Student: Which surface of human MAGUK p55 subfamily member 5 does this nanobody cover?
The target sequence is GPLGSGETVKIVRIEKARDIPLGATVRNEMDSVIISRIVKGGAAEKSGLLHEGDEVLEINGIEIRGKDVNEVFDLLSDMHGTLTFVLIPS
The starting nanobody is QVQLVETGGGLVQPGGSLRLSCTASGFTFSKAGMTWYRQAPGKQRELVAVISSSGDSTNYTDSVRGRFTISRDNTKNMVYLQMNSLKPEDTAVYYCNVEFFDSWGQGTQVTVSS

Computed backbone of the complex, before any changes:
Amino acid sequence: GPLGSGETVKIVRIEKARDIPLGATVRNEMDSVIISRIVKGGAAEKSGLLHEGDEVLEINGIEIRGKDVNEVFDLLSDMHGTLTFVLIPS
Amino acid sequence: QVQLVETGGGLVQPGGSLRLSCTASGFTFSKAGMTWYRQAPGKQRELVAVISSSGDSTNYTDSVRGRFTISRDNTKNMVYLQMNSLKPEDTAVYYCNVEFFDSWGQGTQVTVSS
């Protein structure tokens, strides 16, 4: 099936200050939103909790699957504080 | 489509200055925090400086703090990096970027060499 048995959903929390970028970029892969790059110095890299290839399902209760990158940007561009990610690890 | 165009790089002696510019389109610039990154040959692209959407908050990686200044002009959709007291270790291709988008320009080469 589309989700294959054995897939695990992981919930992580990352503190995002206004003056530090998340440092994680995404790309669309079919209906999925996939982390494409973790950049040195950002909150994602410092946390160690996000990795290239992870699929993002939700952030702070906002459904991400099925959205293109522009929609993700429009929903999330000013977010800071505790960001709760629901992921399918790569 | 997000487009980011970096200019202003060049060859400069240690201790010199350069001002980089980034023209942005394809997203609502005034809502976006902007970041400068750099990448030296064989190294990972790394954070240099970040500026909030309004310009009221900035931060820098430790190695450039006090020497580089990030700024923005929301009326022109531009972000800038003033680089002073340049060192050979600042040699890299510099990129600007907007959060979440894996869209990158060609960058602008900065070479600091005596």

Tutor: It covers the target's loop around D19 to G23, the strand through V26, the stretch from S36 to G41, and the helix bearing F73. Numbering is sequential along each chain, not by an antibody scheme. All structures and binding effects here are computed estimates, not measurements.

Student: The binder's T28, in CDR1, grazes the target's F73. Is T to R at position 28 predicted to improve or spoil binding?

Tutor: Seemingly neither. Arginine also brushes the target's D74, probably too lightly to matter. The starting design remains the parent, our best so far.

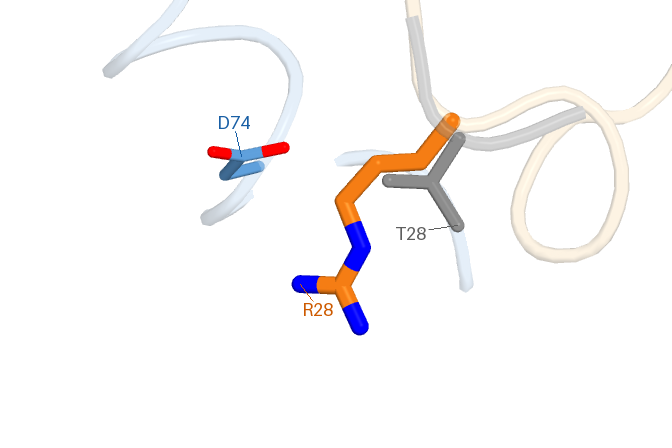
T to R at position 28 near the target's D74, with the old side chain gray, the new one orange and target residues blue. Throughout, dashed lines are the polar contacts of just the one model drawn; some don't hold up in repeat predictions, and the text doesn't count them.

Student: Might T to H at position 28 be expected to bind more poorly?

Tutor: No, binding should be similar. Histidine hydrogen-bonds to the target's D74, but perhaps only replaces water there.

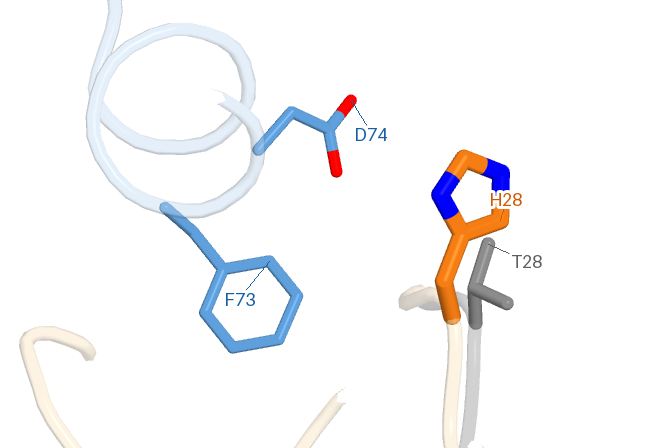
T to H at position 28, with the target's F73 and D74.

Student: In CDR2, S57 skims the target's D19. Does S to H at position 57 make a weaker or stronger predicted partner?

Tutor: Apparently neither. Histidine rests against the target's R18, while the binder's E99 loses a hydrogen bond to the target's G23 backbone. The two may offset each other.

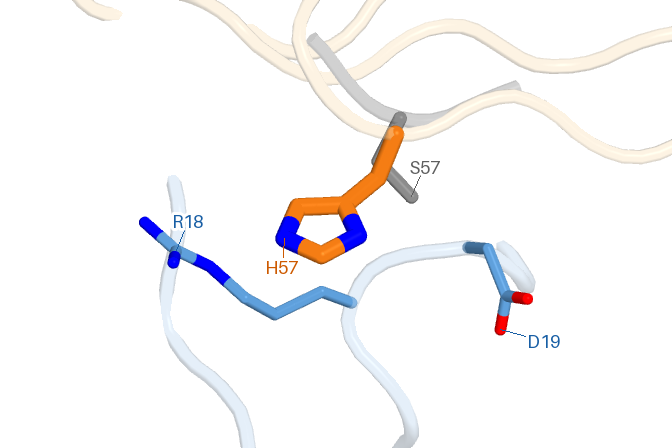
S to H at position 57, with the target's R18 and D19.

Student: S54, also in CDR2, has no lasting target contact. Is S to I at position 54 modelled as tighter or looser than the parent?

Tutor: Neither. Isoleucine finds no stable contact either, so its hydrophobic bulk presumably goes unused.

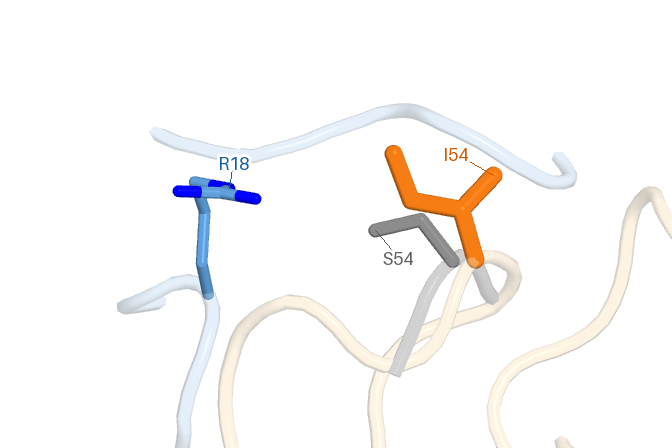
S to I at position 54, with the target's R18.

Student: Next door to S57, T58 just reaches the target's D19. Should T to S at position 58 help or hurt?

Tutor: Predicted binding hardly moves. Serine keeps that faint contact, and the binder's N59 loses its hydrogen bond to the D19 backbone at no evident cost. None of these swaps is kept.

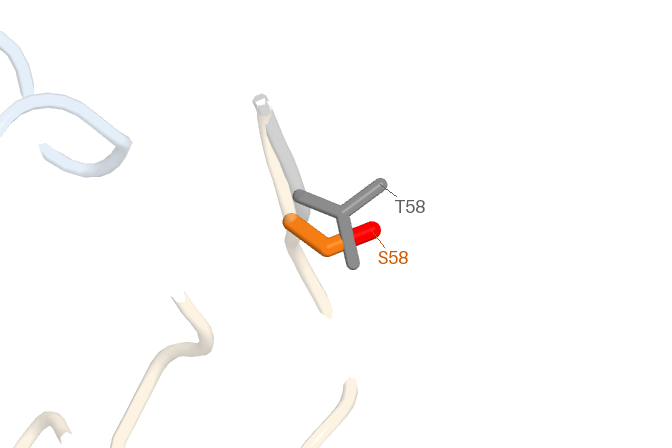
T to S at position 58, with no target residue close enough to draw.

Student: In CDR3, E99 lies against the target's P21 and L22 and hydrogen-bonds to the backbone of L22 and G23. Might E to Y at position 99 bind more poorly?

Tutor: Yes, poorer binding is expected, and the parent stays. No reliable pose emerges. A bulky ring probably cannot replace a carboxylate that accepts hydrogen bonds from the loop's backbone.

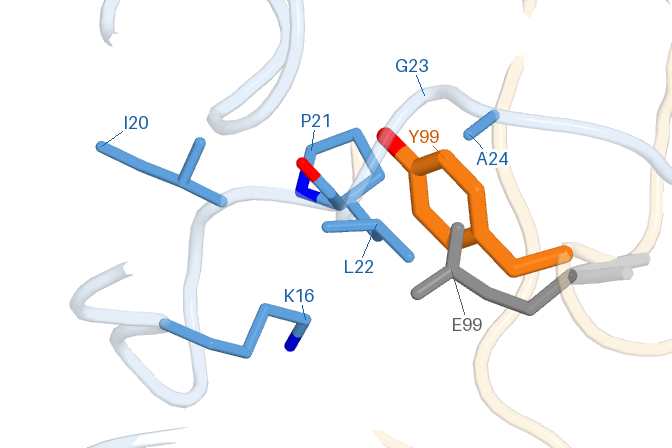
E to Y at position 99, laid onto the parent's pose, with the target's P21, L22 and G23.

Student: N59, in CDR2, sits against the target's D19, hydrogen-bonding to its side chain and backbone. Is N to G at position 59 weaker or stronger?

Tutor: Weaker, the prediction suggests, so it is dropped. The placement becomes uncertain. Glycine has no side chain to offer D19 and may also loosen the binder's backbone.

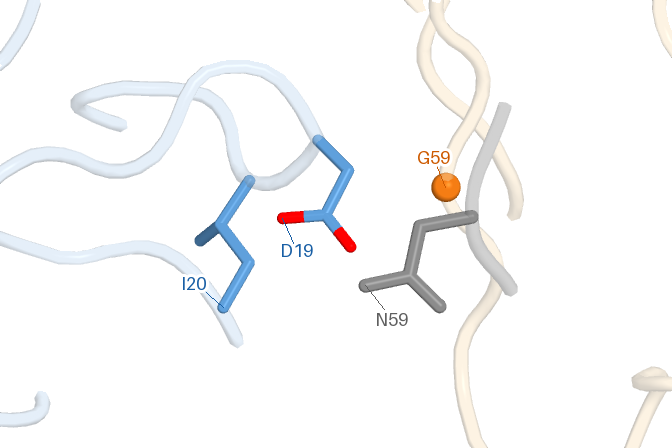
N to G at position 59, with the target's D19 and I20.

Student: Take T to R at position 28 together with G to I at position 33, both in CDR1. T28 grazes the target's F73, and G33 has no steady contact. Is this candidate tighter or looser?

Tutor: Tighter, by prediction, and it becomes the parent. R28 brushes the target's F73 and D74, I33 brushes K16 and S77, and the binder's K31 now leans on F73. Arginine alone changed little, which points to isoleucine, at least alongside R28. It may steady the loop.

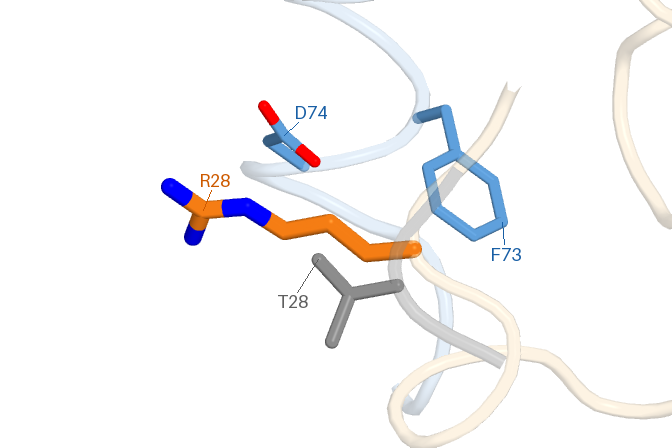
T to R at position 28, with the target's F73 and D74.

Student: F100, in CDR3, presses on the target's F73 and L76 and pairs backbones with V26. Does F to W at position 100 tend to improve or spoil binding?

Tutor: It improves predicted binding and is carried forward. Tryptophan keeps those contacts and adds side-chain packing with the target's L22, V26, I59 and V72, so the larger ring probably fills a hydrophobic pocket more completely. Elsewhere, the binder's W104 meets the target's R37, while the binder's D56 loses a salt bridge to R18.

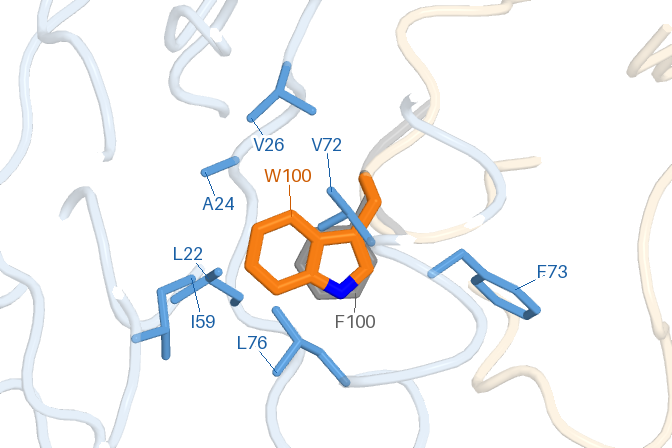
F to W at position 100, among the target's L22, A24, V26, I59, V72, F73 and L76.

Student: Its neighbour F101 lies on the target's V69, N70 and F73. Might F to M at position 101 bind more poorly?

Tutor: Yes, much poorer binding is expected, so F101 stays. Methionine keeps N70 and F73 but misses V69. The binder's E99 also loses its packing on P21 and L22, and W100 loses V72. The rigid ring may brace the whole CDR3 tip.

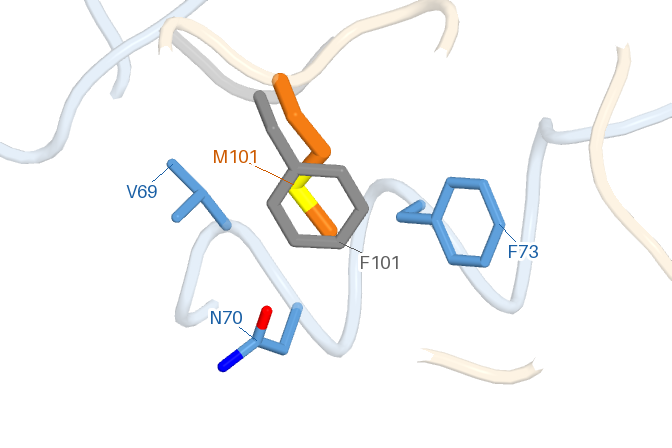
F to M at position 101, with the target's V69, N70 and F73.

Student: E99 holds the target's loop and W100 occupies the pocket. Do E to F at position 99 and W to F at position 100 together make a weaker or stronger partner?

Tutor: Far weaker, it appears from the prediction, and the pair is discarded. There is no trustworthy pose. F100 was workable earlier, so losing the glutamate is a plausible cause, but this candidate cannot separate the two swaps.

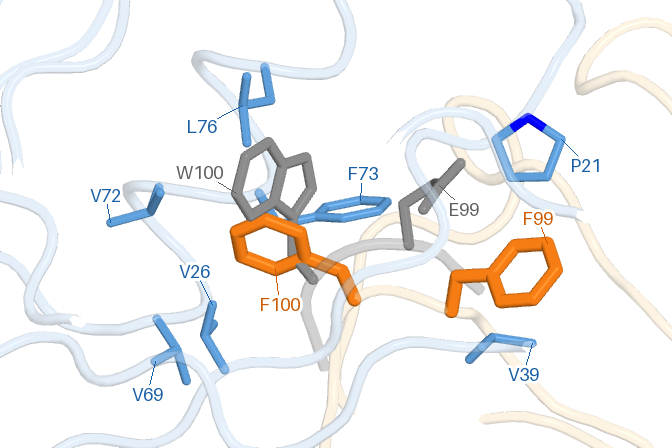
E to F at position 99 and W to F at position 100, with target residues including P21, V26 and F73.

Student: Back at F101, on the target's helix, is F to T at position 101 tighter or looser?

Tutor: Much looser in the model, and it is not kept. No convincing pose forms. Threonine is small and polar, and probably cannot cover V69 and F73 as a flat ring does.

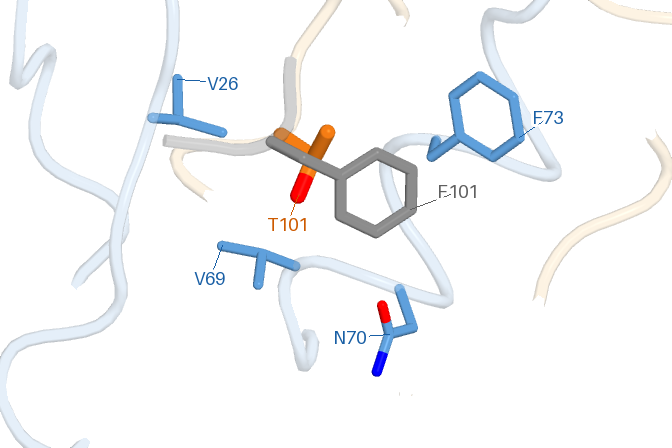
F to T at position 101, with the target's V26, V69, N70 and F73.

Student: R28 lightly touches the target's F73 and D74, and E99 bonds to its loop backbone. Would R to T at position 28 with E to G at position 99 help or hurt?

Tutor: It spoils predicted binding badly, and the parent stands. The pose is again unresolved. The swaps are not isolated, though every candidate lacking E99 falls behind, with a large replacement or a small one. That suggests its hydrogen bonds matter.

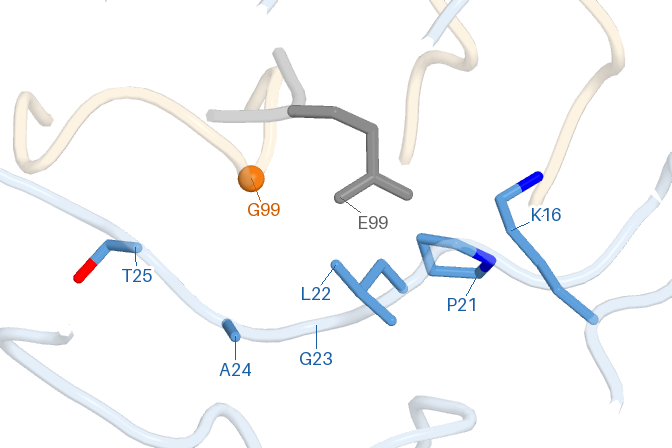
E to G at position 99, with target residues including P21, L22 and G23.

Student: D102, in CDR3, touches and hydrogen-bonds to the target's T25 and S36 and forms a salt bridge with R37. Might D to S at position 102 bind more poorly?

Tutor: Yes, poorer binding is expected, so it is set aside. Serine bonds to S36 and the V26 backbone but loses T25 and R37. The binder's E46 and W104 also lose contact with the target's K40 and R37, respectively. Removing negative charge near this basic stretch may be the cost.

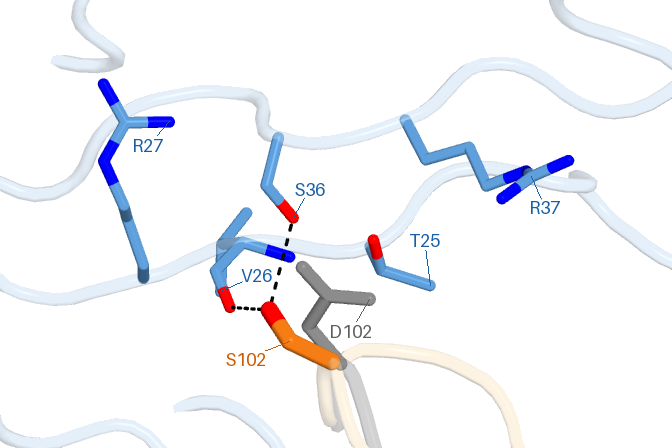
D to S at position 102, with the target's T25, V26, R27, S36 and R37.

Student: From that same aspartate, is D to E at position 102 weaker or stronger?

Tutor: Stronger, as predicted, making this the parent. Glutamate touches and hydrogen-bonds to the target's S36, yet the T25 contacts and R37 salt bridge go, as do the binder's E46 and L47 contacts with K40. The contacts don't explain the gain. Comparison with serine suggests that charge matters even without that bridge.

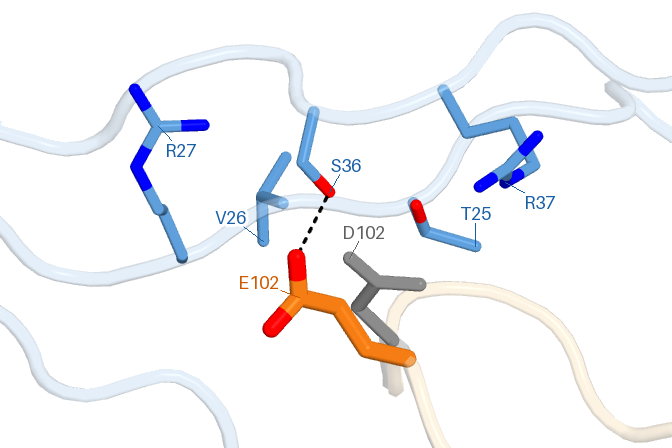
D to E at position 102, with the target's T25, V26, R27, S36 and R37.

Student: S57 now skims the target's R18 and D19. Is S to K at position 57 tighter or looser?

Tutor: Neither; predicted affinity is about the parent's, and serine stays. Lysine puts a positive charge near R18, but perhaps has room to escape much repulsion.

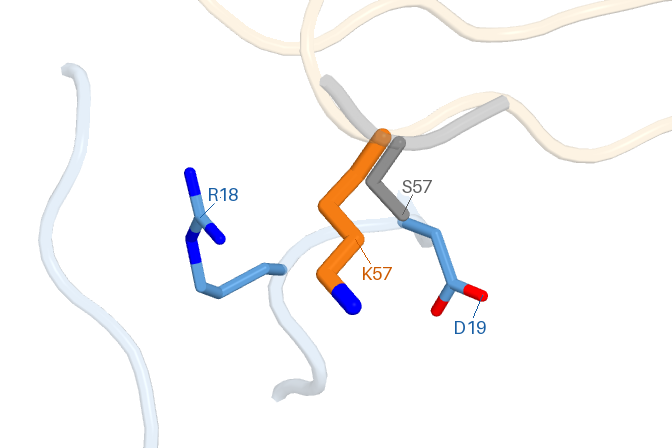
S to K at position 57, with the target's R18 and D19.

Student: Which design is best overall?

Tutor: The one carrying R28, I33, W100 and E102. It is predicted to bind far better than the start, with moderate confidence in its interface.
Its sequence is QVQLVETGGGLVQPGGSLRLSCTASGFRFSKAIMTWYRQAPGKQRELVAVISSSGDSTNYTDSVRGRFTISRDNTKNMVYLQMNSLKPEDTAVYYCNVEWFESWGQGTQVTVSS

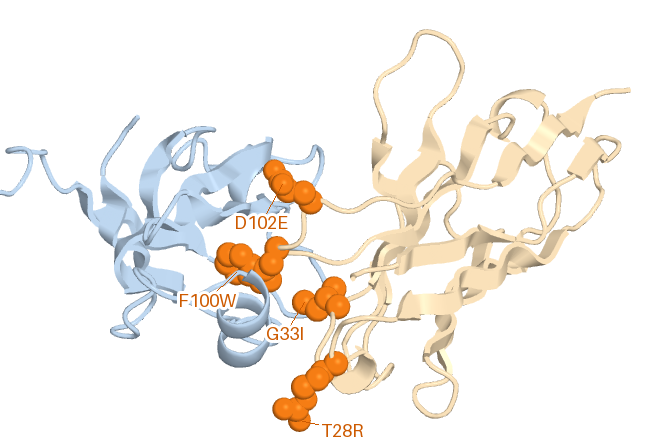
The final complex, with the target pale blue, the binder pale orange and side chains that differ from the start as orange spheres.

Student: What does this target want from a binder?

Tutor: The predictions favor an interface centred on CDR3. They favor glutamate at 99 for the target's L22 and G23 backbone, tryptophan at 100 for the hydrophobic pocket, phenylalanine at 101 against V69, N70 and F73, and an acid at 102 beside S36, preferably glutamate. Around that core, they favor asparagine at 59 against D19 and isoleucine at 33, tried only with R28.

The binder's positions 28, 54, 57 and 58 tolerate the swaps tried, with no clear gain on their own. The swaps to avoid are those that remove the acid at 99 or 102, the ring at 101, or the side chain at 59.